Designing a minibinder for a PH domain-containing protein from Sorangium cellulosum

Target sequence: MRSFYVFFCASEDNISAWLESIAQRTPDARQWNYPSLLNRVLYIELSDDLYDELEPDTVRALTDHFRGERPRIVCVDVSRHFPAEREVQEFAVAILRRFGGVVMDDESDHCWTLEEIDAGATHQGRRFFGVSGAA

Starting binder: NVEAFEDADEETEEEVEELLDEVEDYEDEGPDDFDELLERLFEAAFRLYEEIEEYEEEGRRYRRFLRLFRKLLRALRRLISRIFGR

Here is the predicted structure of the unmutated complex.
């Protein structure tokens, strides 16, 4: 199961309200399903402790980007039962447009910006969450 | 030997990925073997935890398994929420 992680500065109330507007919350849980509970392409939740999973240089880069402020993290697990490329792109662009910040996927230590994702930029021959970019 | 360790790591990762896939199958198709699936998920989580504790340093391999372990825990949380949130 592939995943991506959005780092941004916003209150929990603001991100939760926004998630309610674009996705469907699992009843009695702090989990959201995009685009819906019946069509679960993305499994979404808030995370408190992702940094232990990251390389030290990546943690430093995030700390520098956020000027020492600790960002909030949205963790997104991507379904293997559906083609998810459209939903991944849509969600990543939408959350970054709303709150700013950066995204990481499971494929590299690169922190993707909205501009890079929107433009289909490549890093070491890969697009965000993609297999390989046209170079 | 190094080759045997690398093969065991790949086998563990593949087993966990198959379990994550079965959780999605369960969420889409409904319960046939919920108790068995839950038991297998806890067993896999316990094995990953033990392997993570064996690492003397927090290197790239440690972080890879930690990430896989946390994906497994998220899948467990979703499965539990689906069943007991009804």
């Amino acid at each position: 199961m592939r995943s991506f992680y959005v780092f941004f500065c916003a209150s929990e109330d603001n991100i939760s309200a926004w998630l309610e507007s674009i996705a469907q919350r699992t009843p009695d849980a702090r989990q959201w399903n995009y685009p819906s509970l019946l069509n679960r392409v993305l499994y979404i939740e808030l995370s408190d402790d992702l940094y232990d999973e990251l390389e030290p240089d990546t943690v430093r880069a995030l700390t520098d980007h956020f000027r020492g402020e600790r960002p909030r993290i949205v963790c997104v697990d991507v379904s293997r039962h559906f083609p998810a490329e459209r939903e991944v792109q849509e969600f990543a662009v939408a959350i970054l447009r709303r709150f700013g910040g950066v995204v990481m996927d499971d494929e590299s230590d690169h922190c993707w910006t909205l501009e890079e994702i929107d433009a289909g930029a490549t890093h070491q021959g890969r697009r965000f969450f993609g297999v390989s970019g046209a170079a | 030997n190094v080759e045997a360790f690398e093969d065991a790591d790949e086998e563990t990762e593949e087993e966990v990925e198959e379990l994550l896939d079965e959780v999605e199958d369960y969420e889409d198709e409904g319960p046939d073997d919920f108790d068995e699936l839950l038991e297998r998920l806890f067993e896999a989580a316990f094995r990953l935890y033990e392997e993570i504790e064996e690492y003397e340093e927090e290197g790239r391999r440690y972080r890879r398994f930690l990430r896989l372990f946390r994906k497994l825990l998220r899948a467990l949380r979703r499965l539990i929420s689906r069943i007991f949130g009804r």

Every structure and outcome here is a computed prediction, with no binding measurements behind it.

(1) D28F, in a binder loop, outperforms the starting design in silico. Asp28 forms a salt bridge with target Arg40 and a hydrogen bond with target His81, whereas Phe28 has no persistent partner. Binder Glu24 also stops packing on target Met1, and the backbone of binder Glu27 lets go of Arg40. These losses do not explain the gain, but D28F becomes part of the baseline.

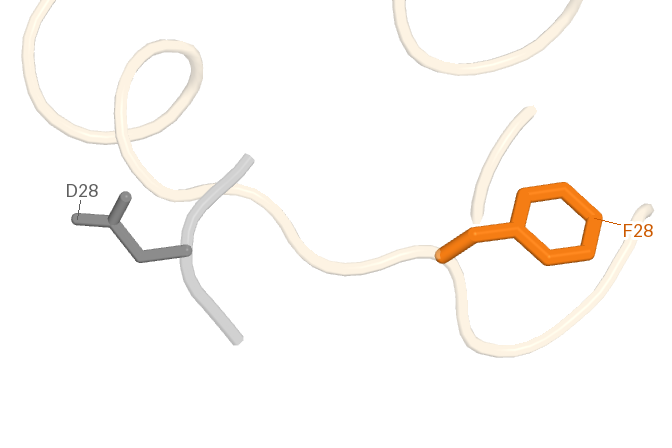
D28F with the old binder overlaid on the new pose, old side chain gray and new orange; target residues, blue in these close-ups, are too distant to appear. These views use one predicted model apiece and draw its polar contacts as dashes; the text counts only contacts that most of the models share.

(2) E24K, in the binder's first helix, is predicted to bind much more weakly than the baseline. Glu24 hydrogen-bonds to target Tyr43, Ser79 and the backbone of Arg80, and lies against His81. Lysine rests on target Met1, Tyr43 and Asp77 without those bonds. The site probably needs a hydrogen-bond acceptor, a role that a carboxylate fills and an ammonium group cannot.

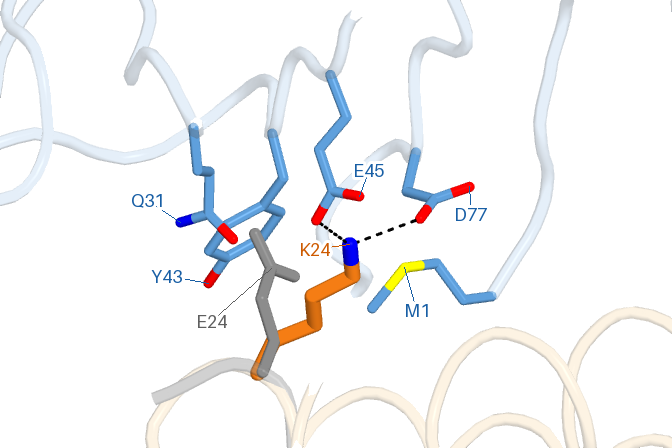
E24K, old binder overlaid on the new pose, with target Met1, Tyr43 and Asp77.

(3) K71R with R78F, both in the binder's third helix, comes out far behind in the prediction. Arg71 keeps the lysine's hydrogen bond to the target Met1 backbone but loses its salt bridge to target Asp106, and binder Arg67 loses Asp106 too. Phe78 still packs on target Tyr43 but cannot replace the arginine's salt bridge to Asp77. Either loss of charge pairing could be responsible.

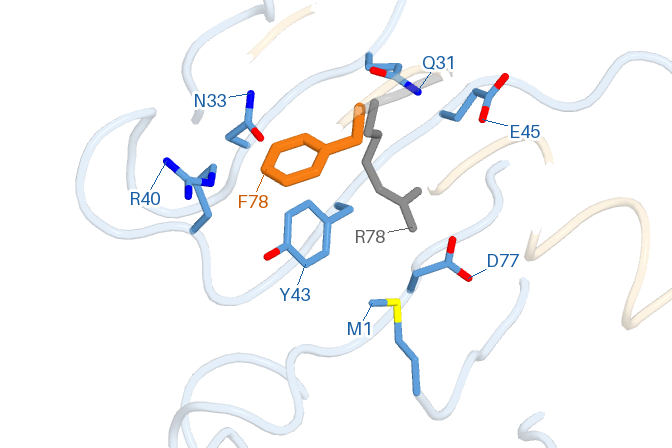
R78F among target residues including Tyr43, Glu45 and Asp77.

(4) D25S with R70N is predicted to be neutral. In the first helix, Ser25 still touches target His81 but drops the aspartate's hydrogen bond. In the third, Arg70 bridges target Asp52 and Glu53 and bonds to the Asp49 backbone, while the shorter Asn70 only packs against and hydrogen-bonds to Glu53. Those salt bridges seem dispensable, at least in this pairing. The baseline stays as it is.

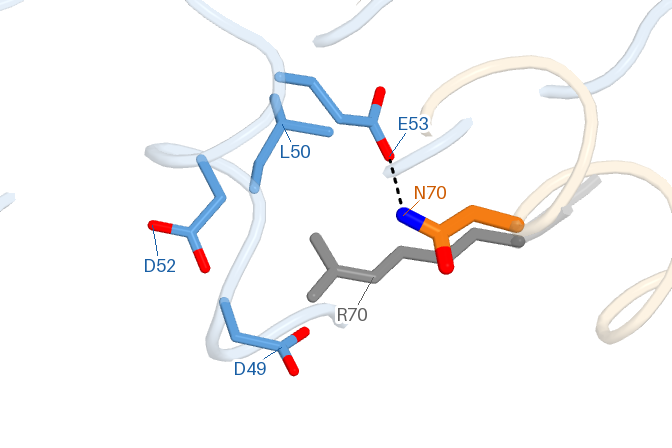
R70N beside target Asp49, Leu50, Asp52 and Glu53.

(5) For G59S with R78F, the predicted effect is negative. Binder loop position 59 has no lasting target contact as either glycine or serine. Phe78 lies against target Gln31, Tyr43 and Glu45, again without the Asp77 salt bridge. That makes position 78 the likelier cause, although replacing a flexible glycine could also affect the loop.

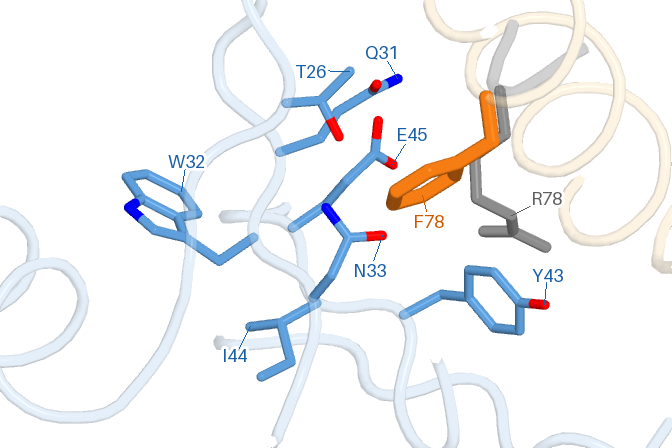
R78F with target Gln31, Tyr43, Glu45 and their neighbors.

(6) E58G leaves the prediction essentially unchanged. Neither the glutamate nor the glycine at this binder loop position engages the target steadily, so removing the side chain presumably costs the interface nothing. The mutation is not kept.

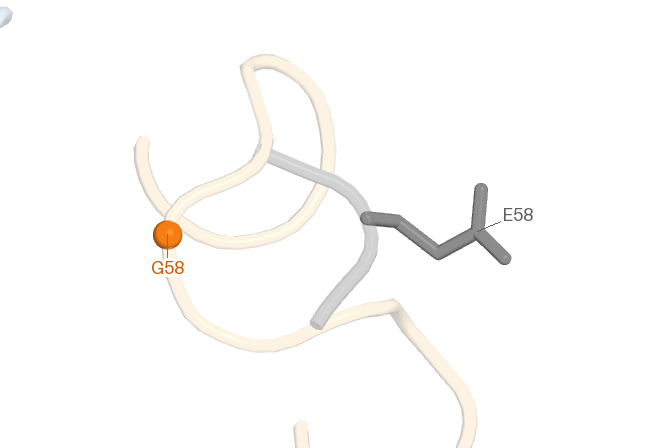
E58G, old binder overlaid on the new pose, with no target residue near enough to draw.

(7) R78F with R82K underperforms by a wide margin in silico. In the third helix, binder Arg82 sits near the like-charged target Arg40, which Lys82 only grazes. Phe78 packs on target Arg40 and Tyr43 but abandons Asp77, and binder Arg74 stops packing on that aspartate as well. Any relief from repulsion appears too small to offset the losses.

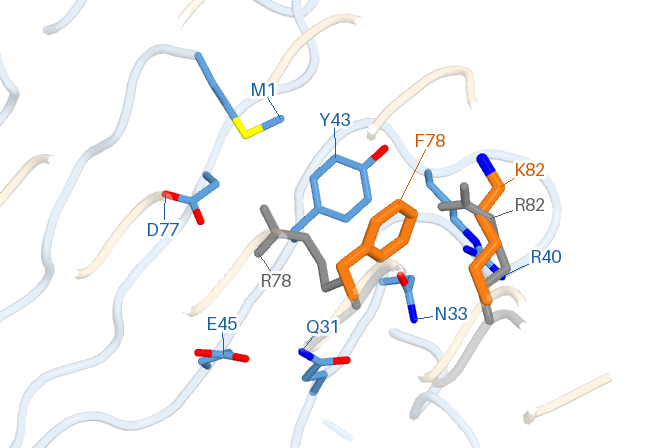
R78F and R82K near target Arg40, Tyr43 and Asp77.

(8) R78K on its own is predicted to be strongly deleterious. Lysine retains both the salt bridge to target Asp77 and the packing on Tyr43, and adds contact with Gln31, but no longer packs on Asp77. Farther away, binder Arg61 replaces Arg60 as the partner of target Glu55, and binder Arg63 comes off Glu53. Positive charge alone is evidently insufficient at position 78. Arginine's flat guanidinium group may fit between the tyrosine and aspartate in a way that a compact amine cannot.

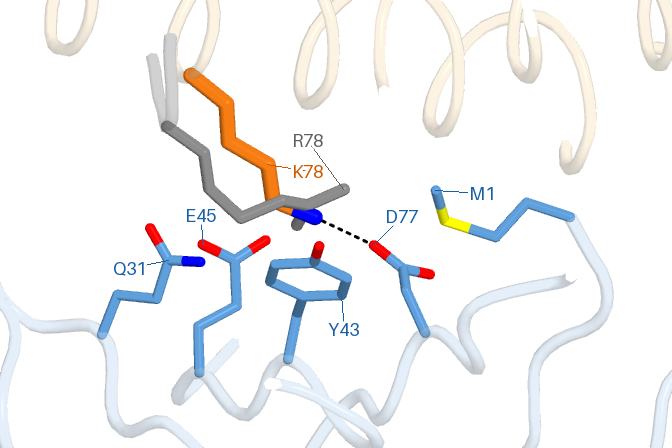
R78K with target Gln31, Tyr43 and Asp77 among the surrounding residues.

(9) E27M with K71R comes out behind the baseline in the prediction. In the binder loop, Met27 makes a backbone hydrogen bond to target Arg40 that Glu27 lacks, and neighboring Phe28 now packs on target His81 and Phe82. However, binder positions 71 and 67 both lose their salt bridges to target Asp106, just as in candidate 3. The repeat suggests that lysine suits this spot better, though K71R is not tested alone.

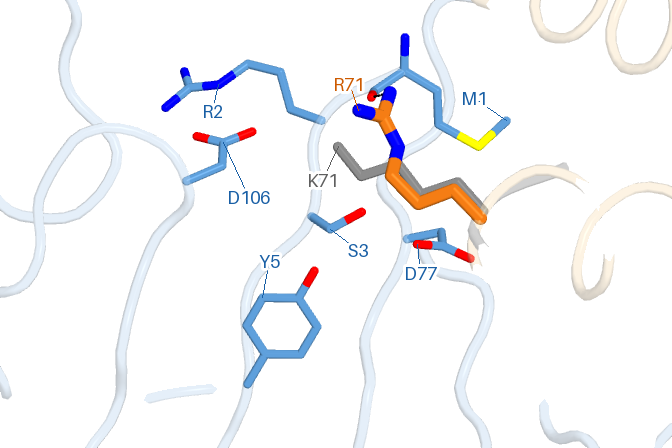
K71R near target Met1, Asp77 and Asp106.

(10) R78F with G85H is predicted to bind more weakly. Near the binder's C-terminus, Gly85 only brushes target Asp28, whereas His85 packs on target Pro27. Phe78 rests on target Gln31 and Tyr43, and the likely reading is that the extra peripheral packing does not make up for losing the arginine's hold on Asp77.

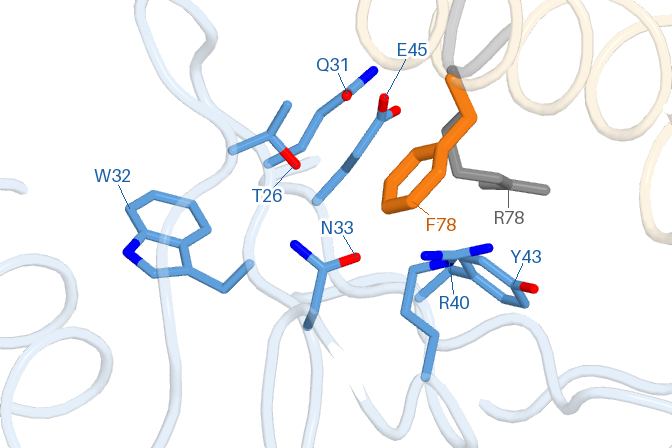
R78F surrounded by target residues including Gln31, Arg40 and Tyr43.

(11) R60D, in the third helix, performs about the same as the baseline in silico. Arg60 packs on and forms a salt bridge with target Glu55, while Asp60 puts a negative charge beside it. Binder Arg63 also loses its hydrogen bond to the target Leu54 backbone. The contacts would suggest a penalty, but water may screen the charges here. Arg60 stays.

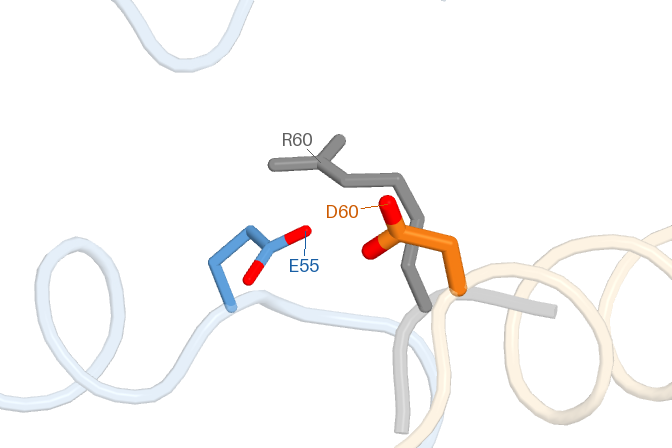
R60D next to target Glu55.

(12) E24Q with R74Y has a strongly negative predicted effect, and the binder adopts a different pose. Gln24 leaves the glutamate's site at target Tyr43, Ser79 and His81 for Thr26 and Arg40. In the third helix, Arg74 packs on the target strand residues Glu45, Cys75 and Asp77 and forms a salt bridge with the last, whereas Tyr74 merely grazes target Arg30. Both mutations remove a charge that may help fix the pose, and their effects cannot be separated.

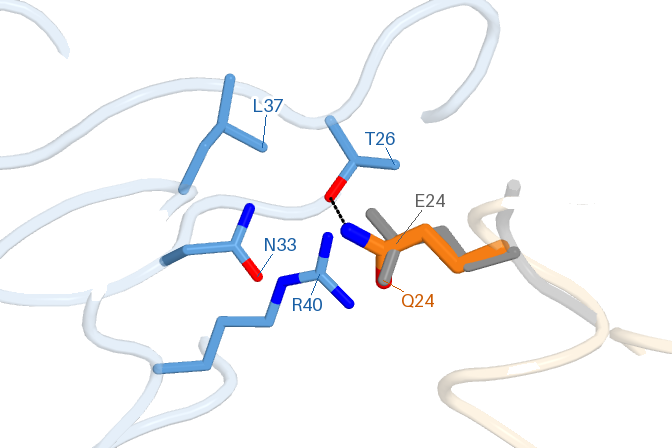
E24Q, old binder overlaid on the new pose, with target Thr26, Asn33, Leu37 and Arg40.

(13) R86K makes no appreciable difference to the prediction. The binder's terminal arginine only skims target Pro27 and Asp28, and lysine has no steady contact, so there seems to be little to lose. The baseline is unchanged.

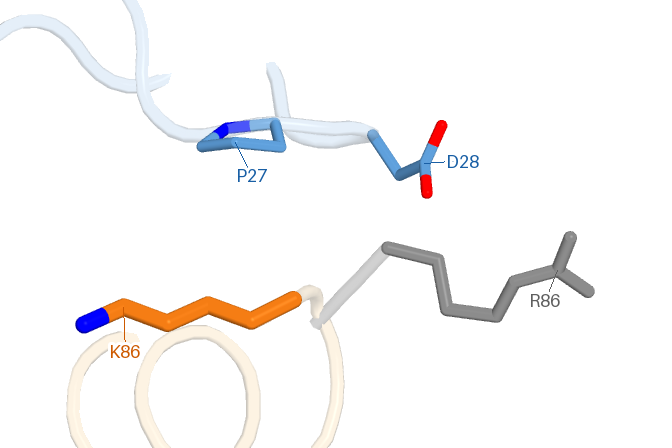
R86K near target Pro27 and Asp28.

(14) E24S underperforms in silico. Serine only brushes target Met1 and Arg80 and makes none of the glutamate's hydrogen bonds, probably because it is too short. Binder Asp21 and Asp25 also lose their hydrogen bonds to target His81, despite new binder contacts with Met1. The penalty is smaller than for lysine, which fits the idea that leaving this site empty is less disruptive than bringing a long, positive side chain to it.

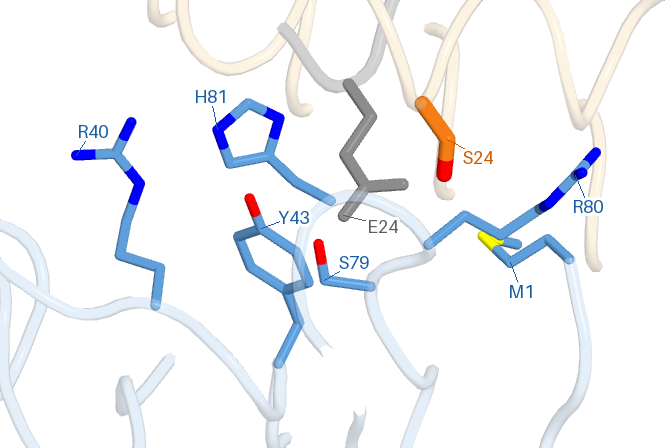
E24S with target Met1, Tyr43, Ser79, Arg80 and His81.

(15) R86W is predicted to be neutral. Like the arginine, tryptophan makes only glancing contact with the target loop around Pro27 and Asp28, now including Thr26. A large ring generally helps when it can be buried, and it seems to find no pocket here, so it is not adopted.

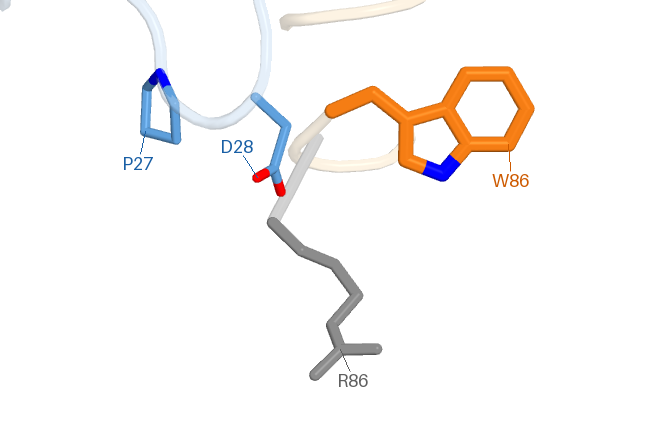
R86W, old binder overlaid on the new pose, beside target Pro27 and Asp28.

(16) With R86L, the prediction again comes out level with the baseline. Leucine just brushes target Pro27 and Asp28, as arginine does, and new packing of binder Arg67 on target Tyr5 brings no clear benefit. Basic, aromatic and aliphatic side chains all look equivalent at this terminus, and Arg86 remains.

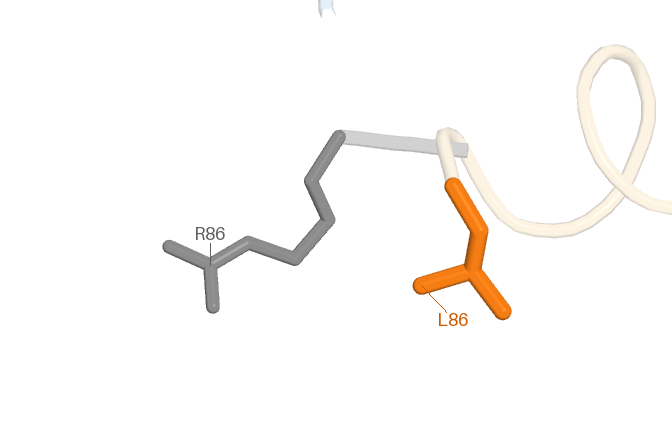
R86L, old binder overlaid on the new pose, with no target residue in drawing range.

(17) R78V is predicted to bind far more weakly. The short, branched valine keeps none of the arginine's contacts with target Tyr43 and Asp77. The pose shifts, with binder Arg60 losing its salt bridge to target Glu55 and binder Arg63 leaving Leu54. Together with R78K, this suggests that Arg78 helps position the whole helix.

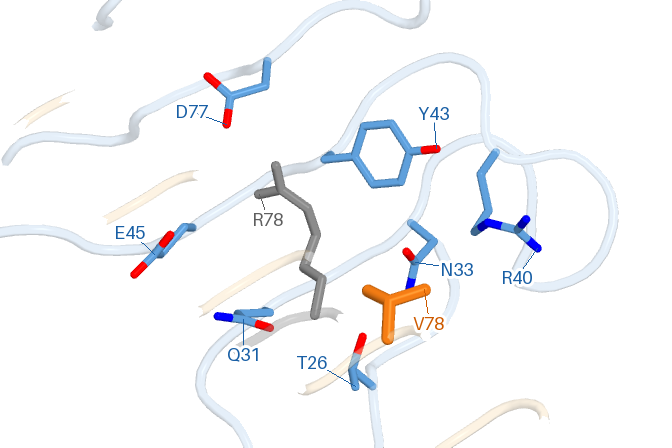
R78V with target Tyr43, Glu45, Asp77 and nearby residues.

(18) L66R with R74S, both in the third helix, falls far behind in the prediction. In the baseline, Leu66 packs on target Asp52 and Glu53, while Arg74 lies across Glu45 and Cys75 and pairs with Asp77. The candidate cannot be placed reliably on the target, so its contacts are unknown. Losing Arg74 is a plausible cause, given candidate 12, but L66R may contribute.

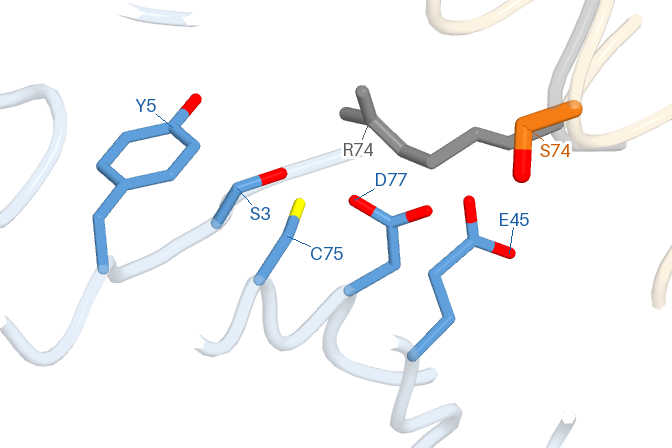
R74S, with the variant overlaid on the earlier pose, near target Glu45, Cys75 and Asp77.

(19) D21Y with R77N is predicted to bind more tightly. In the first helix, Asp21 packs on and forms a salt bridge with target Arg80. Tyr21 gives up the charge pairing but packs on both Arg80 and His81, keeping the backbone hydrogen bond to His81. In the third helix, Asn77 loses the arginine's salt bridge to target Glu45 and only grazes Gln31. Binder Glu24 also regains its packing on target Met1. An aromatic ring lying against arginine and histidine is a plausible source of the gain, but neither mutation is isolated. Both join the baseline.

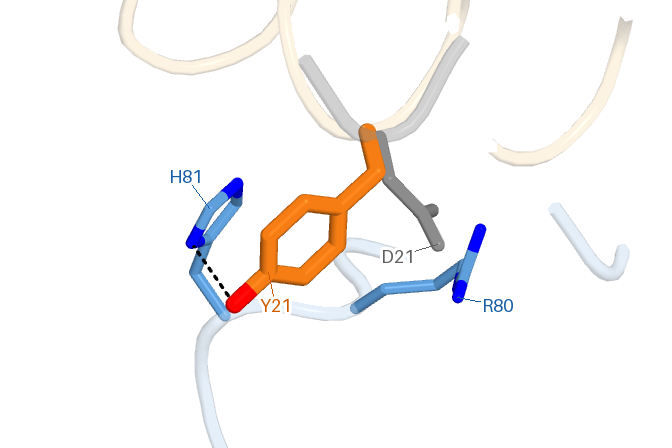
D21Y beside target Arg80 and His81.

The best design is candidate 19, which carries D21Y, D28F and R77N. It far outperforms the starting binder in silico, and its interface is predicted with confidence.

Final binder: NVEAFEDADEETEEEVEELLYEVEDYEFEGPDDFDELLERLFEAAFRLYEEIEEYEEEGRRYRRFLRLFRKLLRALNRLISRIFGR

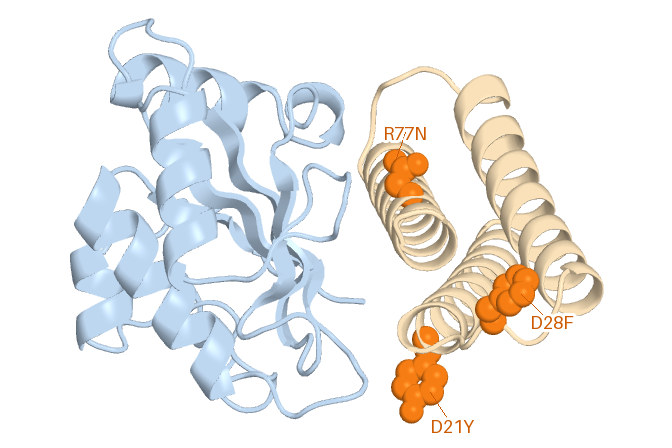
The final complex, with the target pale blue, the binder pale orange and side chains that differ from the start as orange spheres.

For this target, the predictions most clearly favor glutamate at binder position 24, bonding to target Tyr43, Ser79 and the Arg80 backbone, and arginine at binder position 78, against target Tyr43 and Asp77. Evidence from paired mutations also supports binder Arg74 at target Asp77, Lys71 at target Asp106, and Tyr21 on the target's Arg80 and His81, the last alongside Asn77 in the binder. Phe28 is favored over aspartate for reasons the contacts do not reveal.

The rest of the binder's third helix presents Arg63, Leu66 and Arg67 to the acidic target stretch from Asp52 to Glu55, although none is tested alone. Binder positions 58, 60 and 86 tolerate the mutations tried, as do 25 and 70 together, so a modelled salt bridge is not necessarily an important one. The changes to avoid, going by the predictions, are shortening Glu24 or reversing its charge, replacing Arg78 even with lysine, and probably disturbing Lys71 or Arg74.